A lone tyrosine sits just past a short strand in our binding site, near a helix bearing both polar and oily side chains. The target is a CRISPR-associated protein from Bacillaceae, and the binder is a nanobody. Every structure and binding effect here is computed, not measured.

Target sequence: MKMFVILSHKLSEIQIQEINQRFKIDDIVYLPDSLQKIWSNIPASGEWQEDFLREIKNWLSKQLKKGDKLIVQGEFGATFCLVQWLKKRGYVVYYATTERKVIEEQLKDGTIRTNRIFQHVNFREYPAG

Starting nanobody, numbered sequentially rather than by an antibody scheme: EVQLLESGGGEVQPGGSLRLSCAASGFAVSDGLMSWYRQAPGKQREWVSYITSAGEIFYAESVKGRFTISRDNAKNTLYLQMSSLRAEDTAVYYCAKTVLVPLPDGSLRIAFVWGQGTLVTVKP

Structure prediction before any mutation:
């Protein structure tokens, strides 16, 4: 059983431990670099094109086995499309929930900058809708 | 060549204490998350504790308050101080570290590297 990870960045240490402890999965796989670039660089201009995810879907079709799970999070349209495609095929798909922390910081010039820090809470299954 | 070597196991009476050591080579114990697991006879390996690279510490509920994880960067060693030991703590104890492993298709796999284990027996 594998966890496939389709994110804009690598998992944190705590996220890796949650996958191992909660899901009992110690086989965690990222996209190949070429596909990671596609996922991280969904075109911002123009309309959604159905072939944006074609290579990612092809790779997943070759790699996924019954019972494998996924974490999918990224550009909203790409995430929606890929999660729908995976759930239609019977796979369980998760996203990371985060807790927003607000930290105020005074800069050297006296201005106040509000920083939002997002801390990982857990993985949550995408709902059926 | 990441390698882990556990030691410090042995027989102990209920309520006793032991300190386990995990000597690391091929990496610094402070570079990433390190963890302790245990496996009782006939059972699946279960998580016991971990310490993150930032020094954050977490315990399984069954050992919280009785076990303490720590590391010594100068000796490159991870420790598990066990106290108030019970019969259900009898197991082979393993330390573990994750590594990234490239696959032939260019994807990356996260793999766990395990030590050989050290046996802890709590006598009835």
């Amino acid at each position: 059983m594998k966890m496939f990870v389709i994110l804009s960045h690598k998992l944190s240490e705590i996220q890796i431990q949650e996958i191992n402890q909660r899901f009992k999965i110690d086989d965690i796989v990222y996209l190949p670099d070429s596909l990671q670039k596609i996922w991280s660089n969904i075109p911002a201009s123009g309309e959604w094109q159905e072939d944006f995810l074609r290579e990612i879907k092809n790779w997943l079709s070759k790699q996924l086995k019954k019972g494998d799970k996924l974490i999918v999070q990224g550009e909203f349209g790409a995430t929606f499309c890929l999660v729908q495609w995976l759930k239609k095929r019977g796979y369980v798909v998760y996203y990371a929930t985060t807790e927003r922390k607000v930290i105020e910081e005074q800069l050297k010039d006296g201005t106040i900058r509000t920083n939002r820090i997002f801390q990982h809470v857990n993985f949550r299954e995408y709902p059926a809708g | 060549e990441v390698q882990l070597l556990e030691s410090g196991g042995g027989e102990v009476q209920p309520g006793g204490s032991l300190r386990l050591s995990c000597a690391a080579s091929g990496f610094a114990v402070s570079d990433g998350l390190m963890s302790w697991y245990r496996q009782a006879p006939g059972k699946q390996r279960e998580w016991v504790s971990y310490i993150t690279s930032a020094g954050e510490i977490f315990y399984a509920e069954s050992v919280k308050g009785r076990f303490t994880i720590s590391r010594d960067n100068a000796k490159n060693t991870l420790y598990l101080q066990m106290s108030s030991l019970r019969a259900e703590d009898t197991a082979v104890y393993y330390c573990a570290k994750t590594v990234l492993v490239p696959l032939p298709d260019g994807s990356l796999r996260i793999a766990f590297v395990w030590g050989q284990g050290t046996l802890v027996t709590v006598k009835p």

Each trial mutates the working design, meaning the best nanobody so far.

## Trial 1: CDR2 and CDR3

Is the Ser53Thr, Leu100Ile variant predicted to bind more tightly than the starting design?

Result: No, about as tightly. Threonine keeps a hydroxyl and serine's hydrogen bonds to target Glu13, while position 100 loses only a glancing contact with target Tyr30. We keep the starting design.

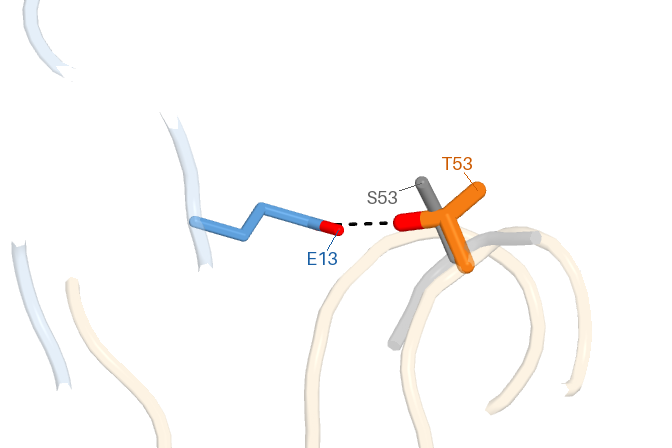
Ser53Thr beside target Glu13, with the old side chain gray, the new one orange and target residues blue. These views use one predicted model apiece and draw its polar contacts as dashes; the description keeps to bonds found in a majority of the models.

## Trial 2: CDR3

Good or bad for predicted binding: Ser107Phe with Arg109Trp?

Result: Very bad. Binder Ser107 originally rests against target Pro32 and Trp59, and Arg109 forms a salt bridge with target Asp27. The variant cannot be placed reliably, so added bulk and lost charge are only suspects.

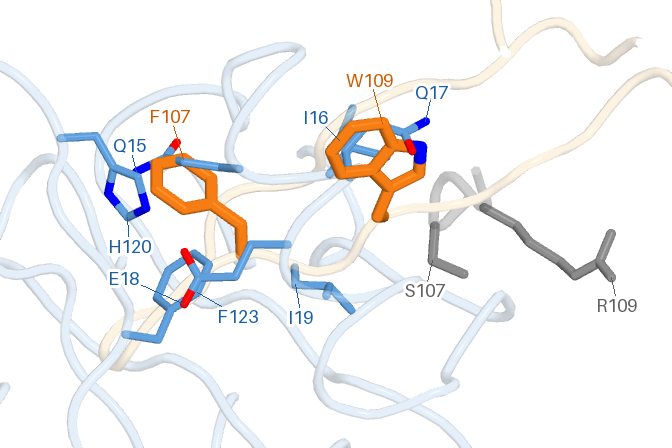
Ser107Phe and Arg109Trp laid onto the earlier pose, with target Gln15 through Ile19, His120 and Phe123.

## Trial 3: CDR1 and CDR3

Do Leu33Tyr and Ile110Tyr leave modelled binding better or worse?

Result: Far worse. The leucine lies against target Glu13 and Gln17, the isoleucine among target Ile16, Ile28 and Tyr30. Tyrosines may be too large here, but no dependable structure emerges to check.

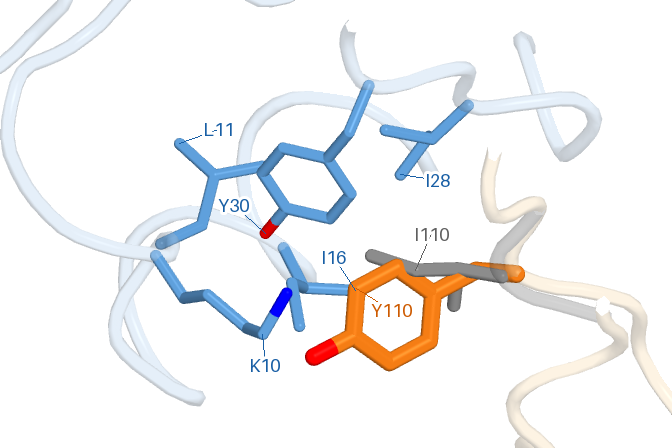
Ile110Tyr with target Lys10, Leu11, Ile16, Ile28 and Tyr30.

## Trial 4: CDR2 and CDR3

May I ask whether Thr52Ile with Ala111Lys is bad news for predicted binding?

Result: No, it's very good news, and both enter the working design. Where threonine only grazes target Glu13 and Ile14, isoleucine packs against them. Lysine brings a positive charge near target Asp26 and Asp27, where alanine makes no lasting contact. Either could help. Binder Leu33 also gains contact with target Ile16, and binder Ser35 a hydrogen bond to target Gln17.

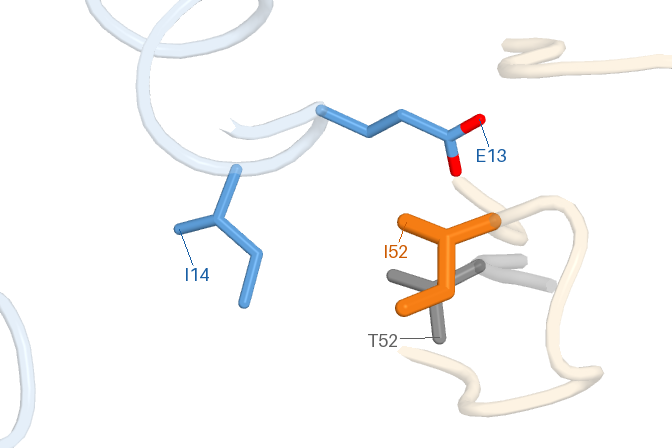
Thr52Ile with target Glu13 and Ile14.

## Trial 5: CDR3

Should we expect tighter binding from Ser107Thr with Arg109His?

Result: Yes, tighter, and both are carried forward. Position 107 now touches target Trp59 as well as Pro32. Histidine trades arginine's salt bridge with target Asp27 for a hydrogen bond and stays against target Val29. It also removes a positive charge near target Lys2, plausibly easing repulsion, although binder Asp105 loses its hydrogen bond to target Trp59.

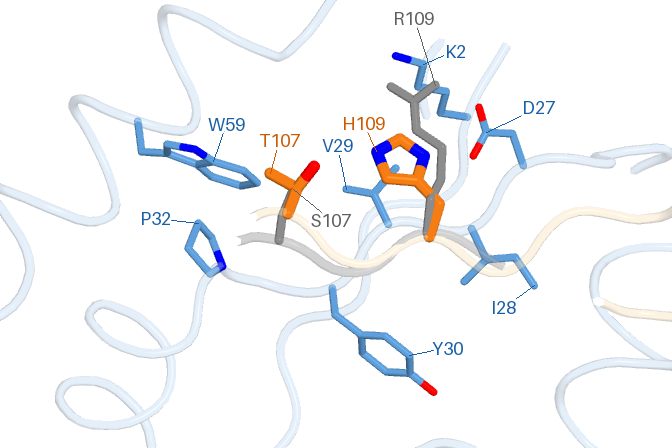
Arg109His and Ser107Thr with target Lys2, Asp27, Val29, Pro32 and Trp59.

## Trial 6: CDR1 and CDR3

Good or bad for computed binding: Gly32Thr with His109Arg?

Result: Very bad. Arginine regains the salt bridge to target Asp27 but again approaches target Lys2, which fits the repulsion idea. Position 32 only brushes target Glu13 either way, yet replacing glycine may disturb CDR1: binder Leu33 and Ser35 each lose a contact.

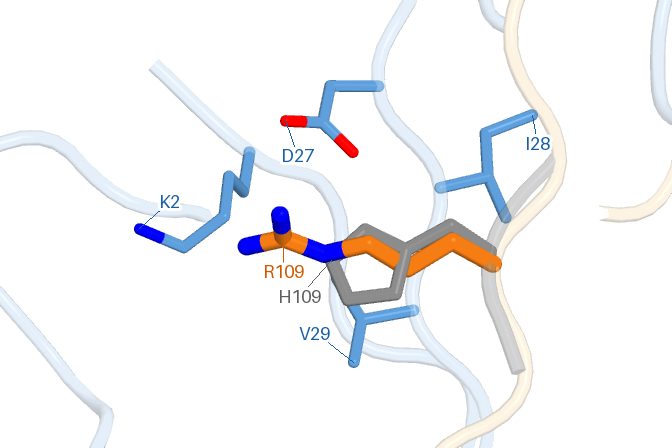
His109Arg with target Lys2, Asp27, Ile28 and Val29.

## Trial 7: CDR2 and CDR3

Do Glu56Arg and Thr98Ala leave predicted binding better or worse?

Result: Better, and both join the working design. Position 56 goes from no stable contact to skimming target Ile14, and position 98 stays at the fringe of target Ile16. These contacts hardly explain the gain, though the binder's framework Tyr37 adds a hydrogen bond to the backbone of target Gln21.

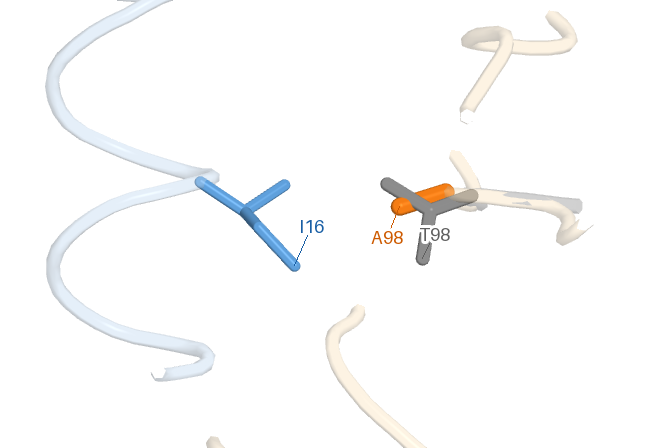
Thr98Ala beside target Ile16.

## Trial 8: CDR3

Is Asp105Thr with Phe112Tyr bad news for modelled binding?

Result: Yes, very bad news. Phenylalanine lies against target Ile16, Asn20 and Asp26, pairing backbones with the last. Tyrosine keeps only Asn20 and hydrogen-bonds to target Gln17 as the binder shifts. Its hydroxyl may suit the original position poorly. Position 105 has no steady contact before or after.

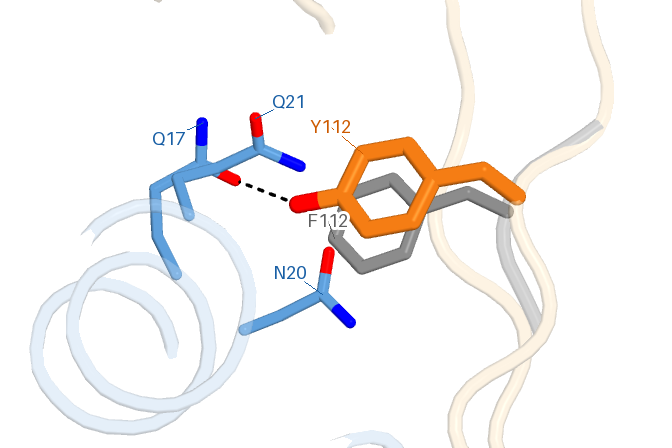
Phe112Tyr with target Gln17, Asn20 and Gln21, the old binder laid onto the new pose.

## Trial 9: CDR2 and CDR3

Is the Arg56Lys, Phe112Ile variant predicted to bind more tightly?

Result: No, about as tightly, so the working design stands. Isoleucine loses target Ile16 but preserves the packing on target Asn20 and Asp26 and the backbone bond, which may matter more. Position 56 gives up only its faint touch on target Ile14.

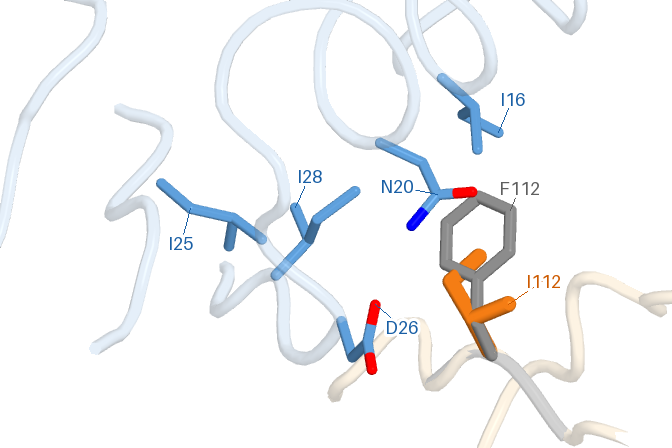
Phe112Ile with target Ile16, Asn20 and Asp26.

## Trial 10: CDR2 and CDR3

Good or bad for expected binding: Arg56Ser with Phe112Met?

Result: Neither, and we adopt neither mutation. Methionine holds the same contacts as isoleucine, so position 112 seems not to need a ring. Serine at 56 stays clear of the target at no evident cost.

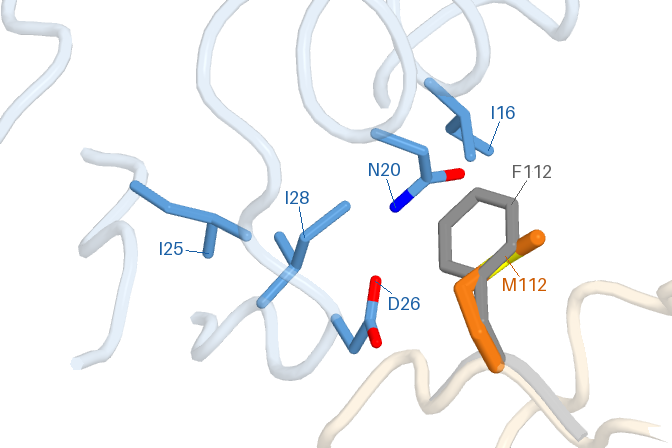
Phe112Met with target Ile16, Asn20 and Asp26.

## Trial 11: CDR2 and CDR3

Do Tyr50Gln and His109Val leave computed binding better or worse?

Result: Far worse. Glutamine still meets target Gln17 and adds a hydrogen bond to target Asn20. Valine keeps target Val29 but cannot supply histidine's bond to target Asp27, and framework contacts with target Gln21 and Lys24 disappear. A new hydrogen bond evidently need not offset losses elsewhere.

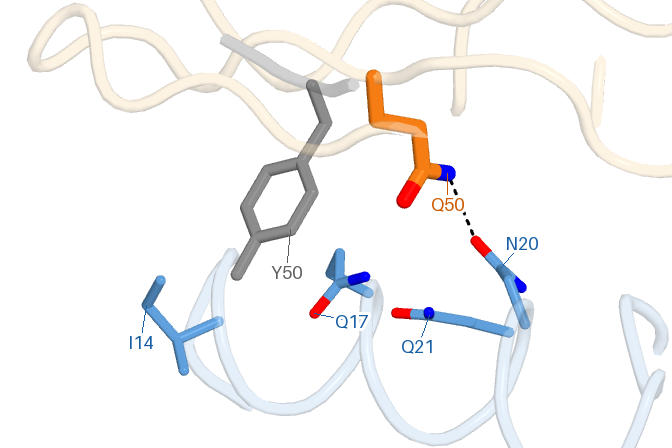
Tyr50Gln with target Ile14, Gln17, Asn20 and Gln21.

## Trial 12: CDR1 and CDR3

Would you call Leu33Arg with Leu108Trp bad news for predicted binding?

Result: Yes, very bad news. Arginine hydrogen-bonds to target Gln17 but gives up leucine's packing on target Ile16 and its backbone bond to target Glu13. Tryptophan preserves the hold of position 108 on target Tyr30, so position 33 is the likelier cause.

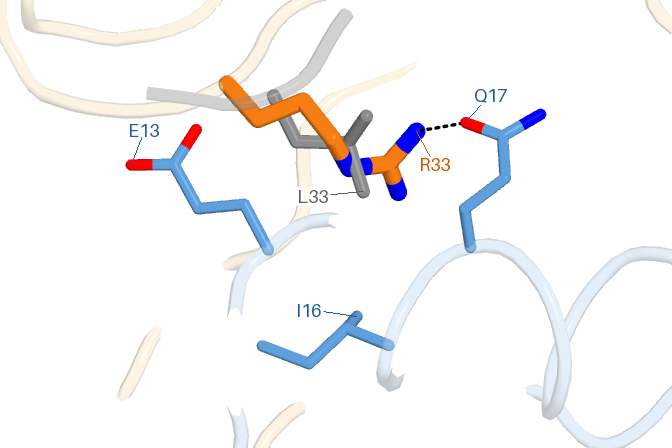
Leu33Arg with target Glu13, Ile16 and Gln17.

## Trial 13: CDR2 and CDR3

Should we expect the Tyr50Gly, Ile110Trp variant to bind more tightly?

Result: No, less tightly. Glycine removes the ring that covers target Gln17, and binder Ser35 and Tyr37 lose their hydrogen bonds to that residue. Tryptophan retains isoleucine's partners and adds a hydrogen bond to target Tyr30, without rescuing the pair.

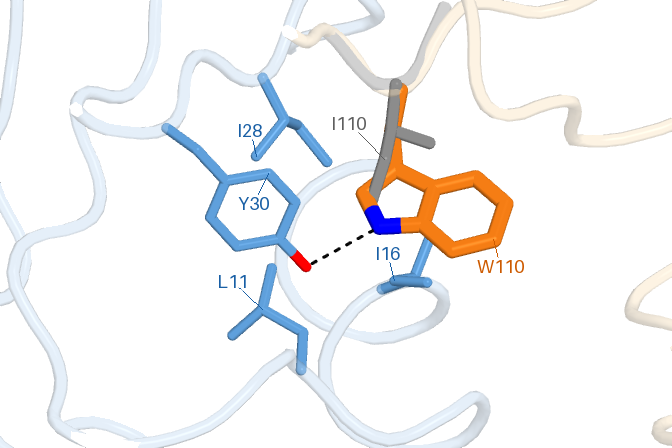
Ile110Trp with target Leu11, Ile16, Ile28 and Tyr30.

## Trial 14: CDR2 and CDR3

Good or bad for modelled binding: Ile52Asp with Ile110Leu?

Result: Very bad. Aspartate replaces packing on target Glu13 with a like charge beside it. Leucine, branched differently from isoleucine, keeps target Ile16 and Ile28 but loses Tyr30. Repulsion and poorer fit may both contribute.

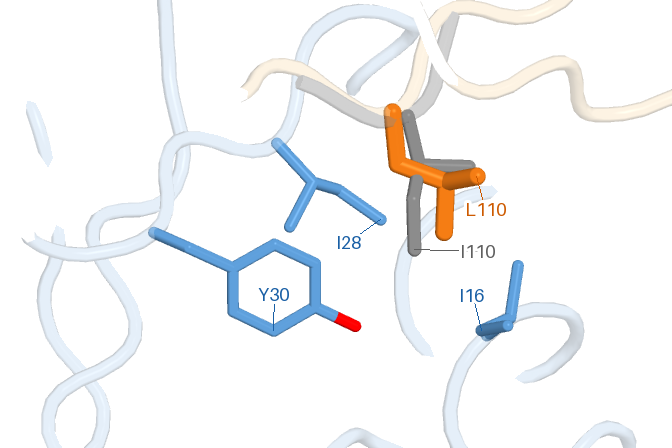
Ile110Leu with target Ile16, Ile28 and Tyr30.

## Trial 15: CDR2 and CDR3

Do Tyr50Phe and Phe112Met leave predicted binding better or worse?

Result: Neither; it looks about equal, and the working design stays. Phenylalanine still covers target Gln17, suggesting that the hydroxyl at 50 is dispensable. Methionine again maintains the backbone bond to target Asp26.

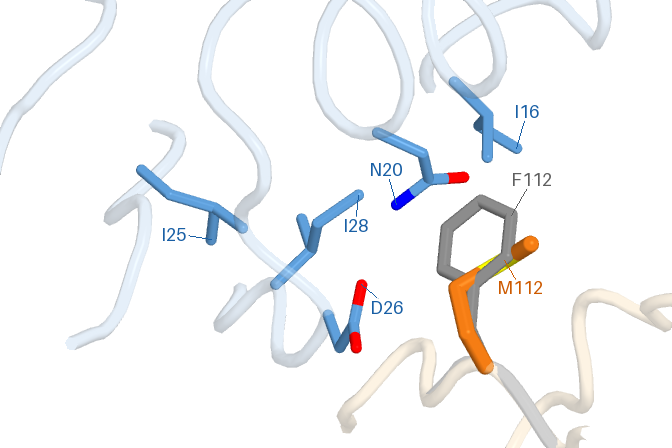
Phe112Met with target Ile16, Asn20 and Asp26.

## Trial 16: CDR1 and CDR3

May I ask whether Leu33Tyr with Lys111His is bad news for computed binding?

Result: Yes, very bad news. In the working design, Lys111 forms a salt bridge with target Asp27, which histidine exchanges for a hydrogen bond. Tyrosine at 33, like arginine earlier, loses target Ile16. Either loss could matter.

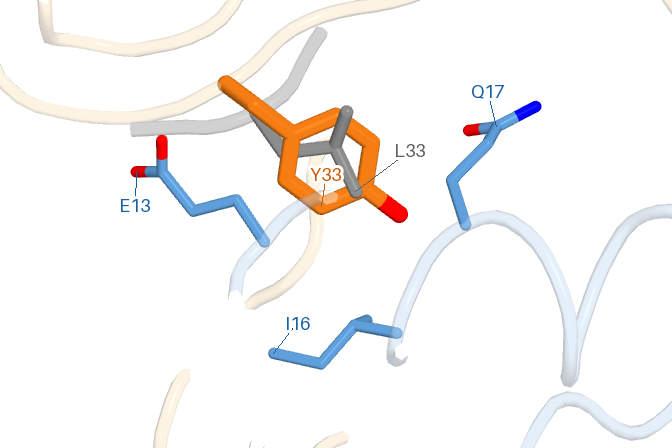
Leu33Tyr with target Glu13, Ile16 and Gln17.

## Trial 17: CDR2 and CDR3

Is the Tyr50Trp, Ile110Trp variant predicted to bind more tightly?

Result: No, far less tightly. Both tryptophans keep the old partners. Position 50 adds contacts with target Ile14 and Gln21, and 110 a hydrogen bond to target Tyr30. Yet binder Leu33 and Tyr37 lose hydrogen bonds to the target helix, so the larger rings may displace their neighbours.

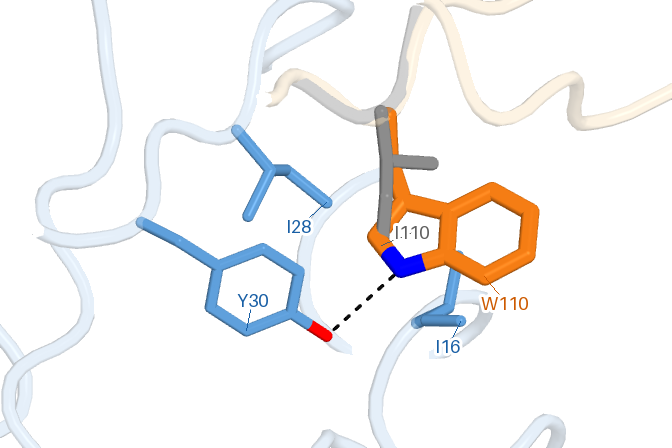
Ile110Trp with target Ile16, Ile28 and Tyr30.

## What does this target want?

The best design comes from trial 7 and is predicted to bind far better than the start. It carries Thr52Ile, Glu56Arg, Thr98Ala, Ser107Thr, Arg109His and Ala111Lys.

Final sequence: EVQLLESGGGEVQPGGSLRLSCAASGFAVSDGLMSWYRQAPGKQREWVSYIISAGRIFYAESVKGRFTISRDNAKNTLYLQMSSLRAEDTAVYYCAKAVLVPLPDGTLHIKFVWGQGTLVTVKP

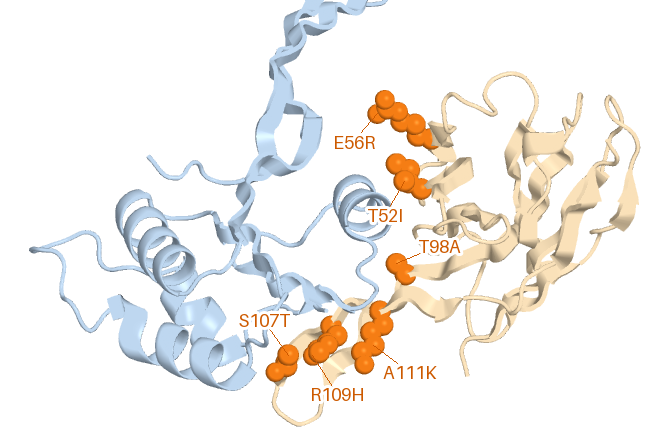
The final complex, with the target pale blue, the binder pale orange and side chains that differ from the start as orange spheres.

Because the mutations come in pairs, preferences at single positions remain inferences. Along the target strand, the predictions favor a CDR3 whose Leu108, Ile110 and Phe112 pair backbones with target Tyr30, Ile28 and Asp26. They favor isoleucine at 110, a nonpolar phenylalanine, isoleucine or methionine at 112, and binder His109 and Lys111 sharing target Asp27.

Along the target helix, they favor leucine at binder position 33, isoleucine at 52, a small hydroxyl side chain at 53, and tyrosine or phenylalanine at 50, with binder Ser35 and Tyr37 supplying hydrogen bonds.

They disfavor an acid at 52 beside target Glu13, arginine at 109 near target Lys2, tyrosine at 112, removing or enlarging the ring at 50, and bulkier side chains at 33 or 110.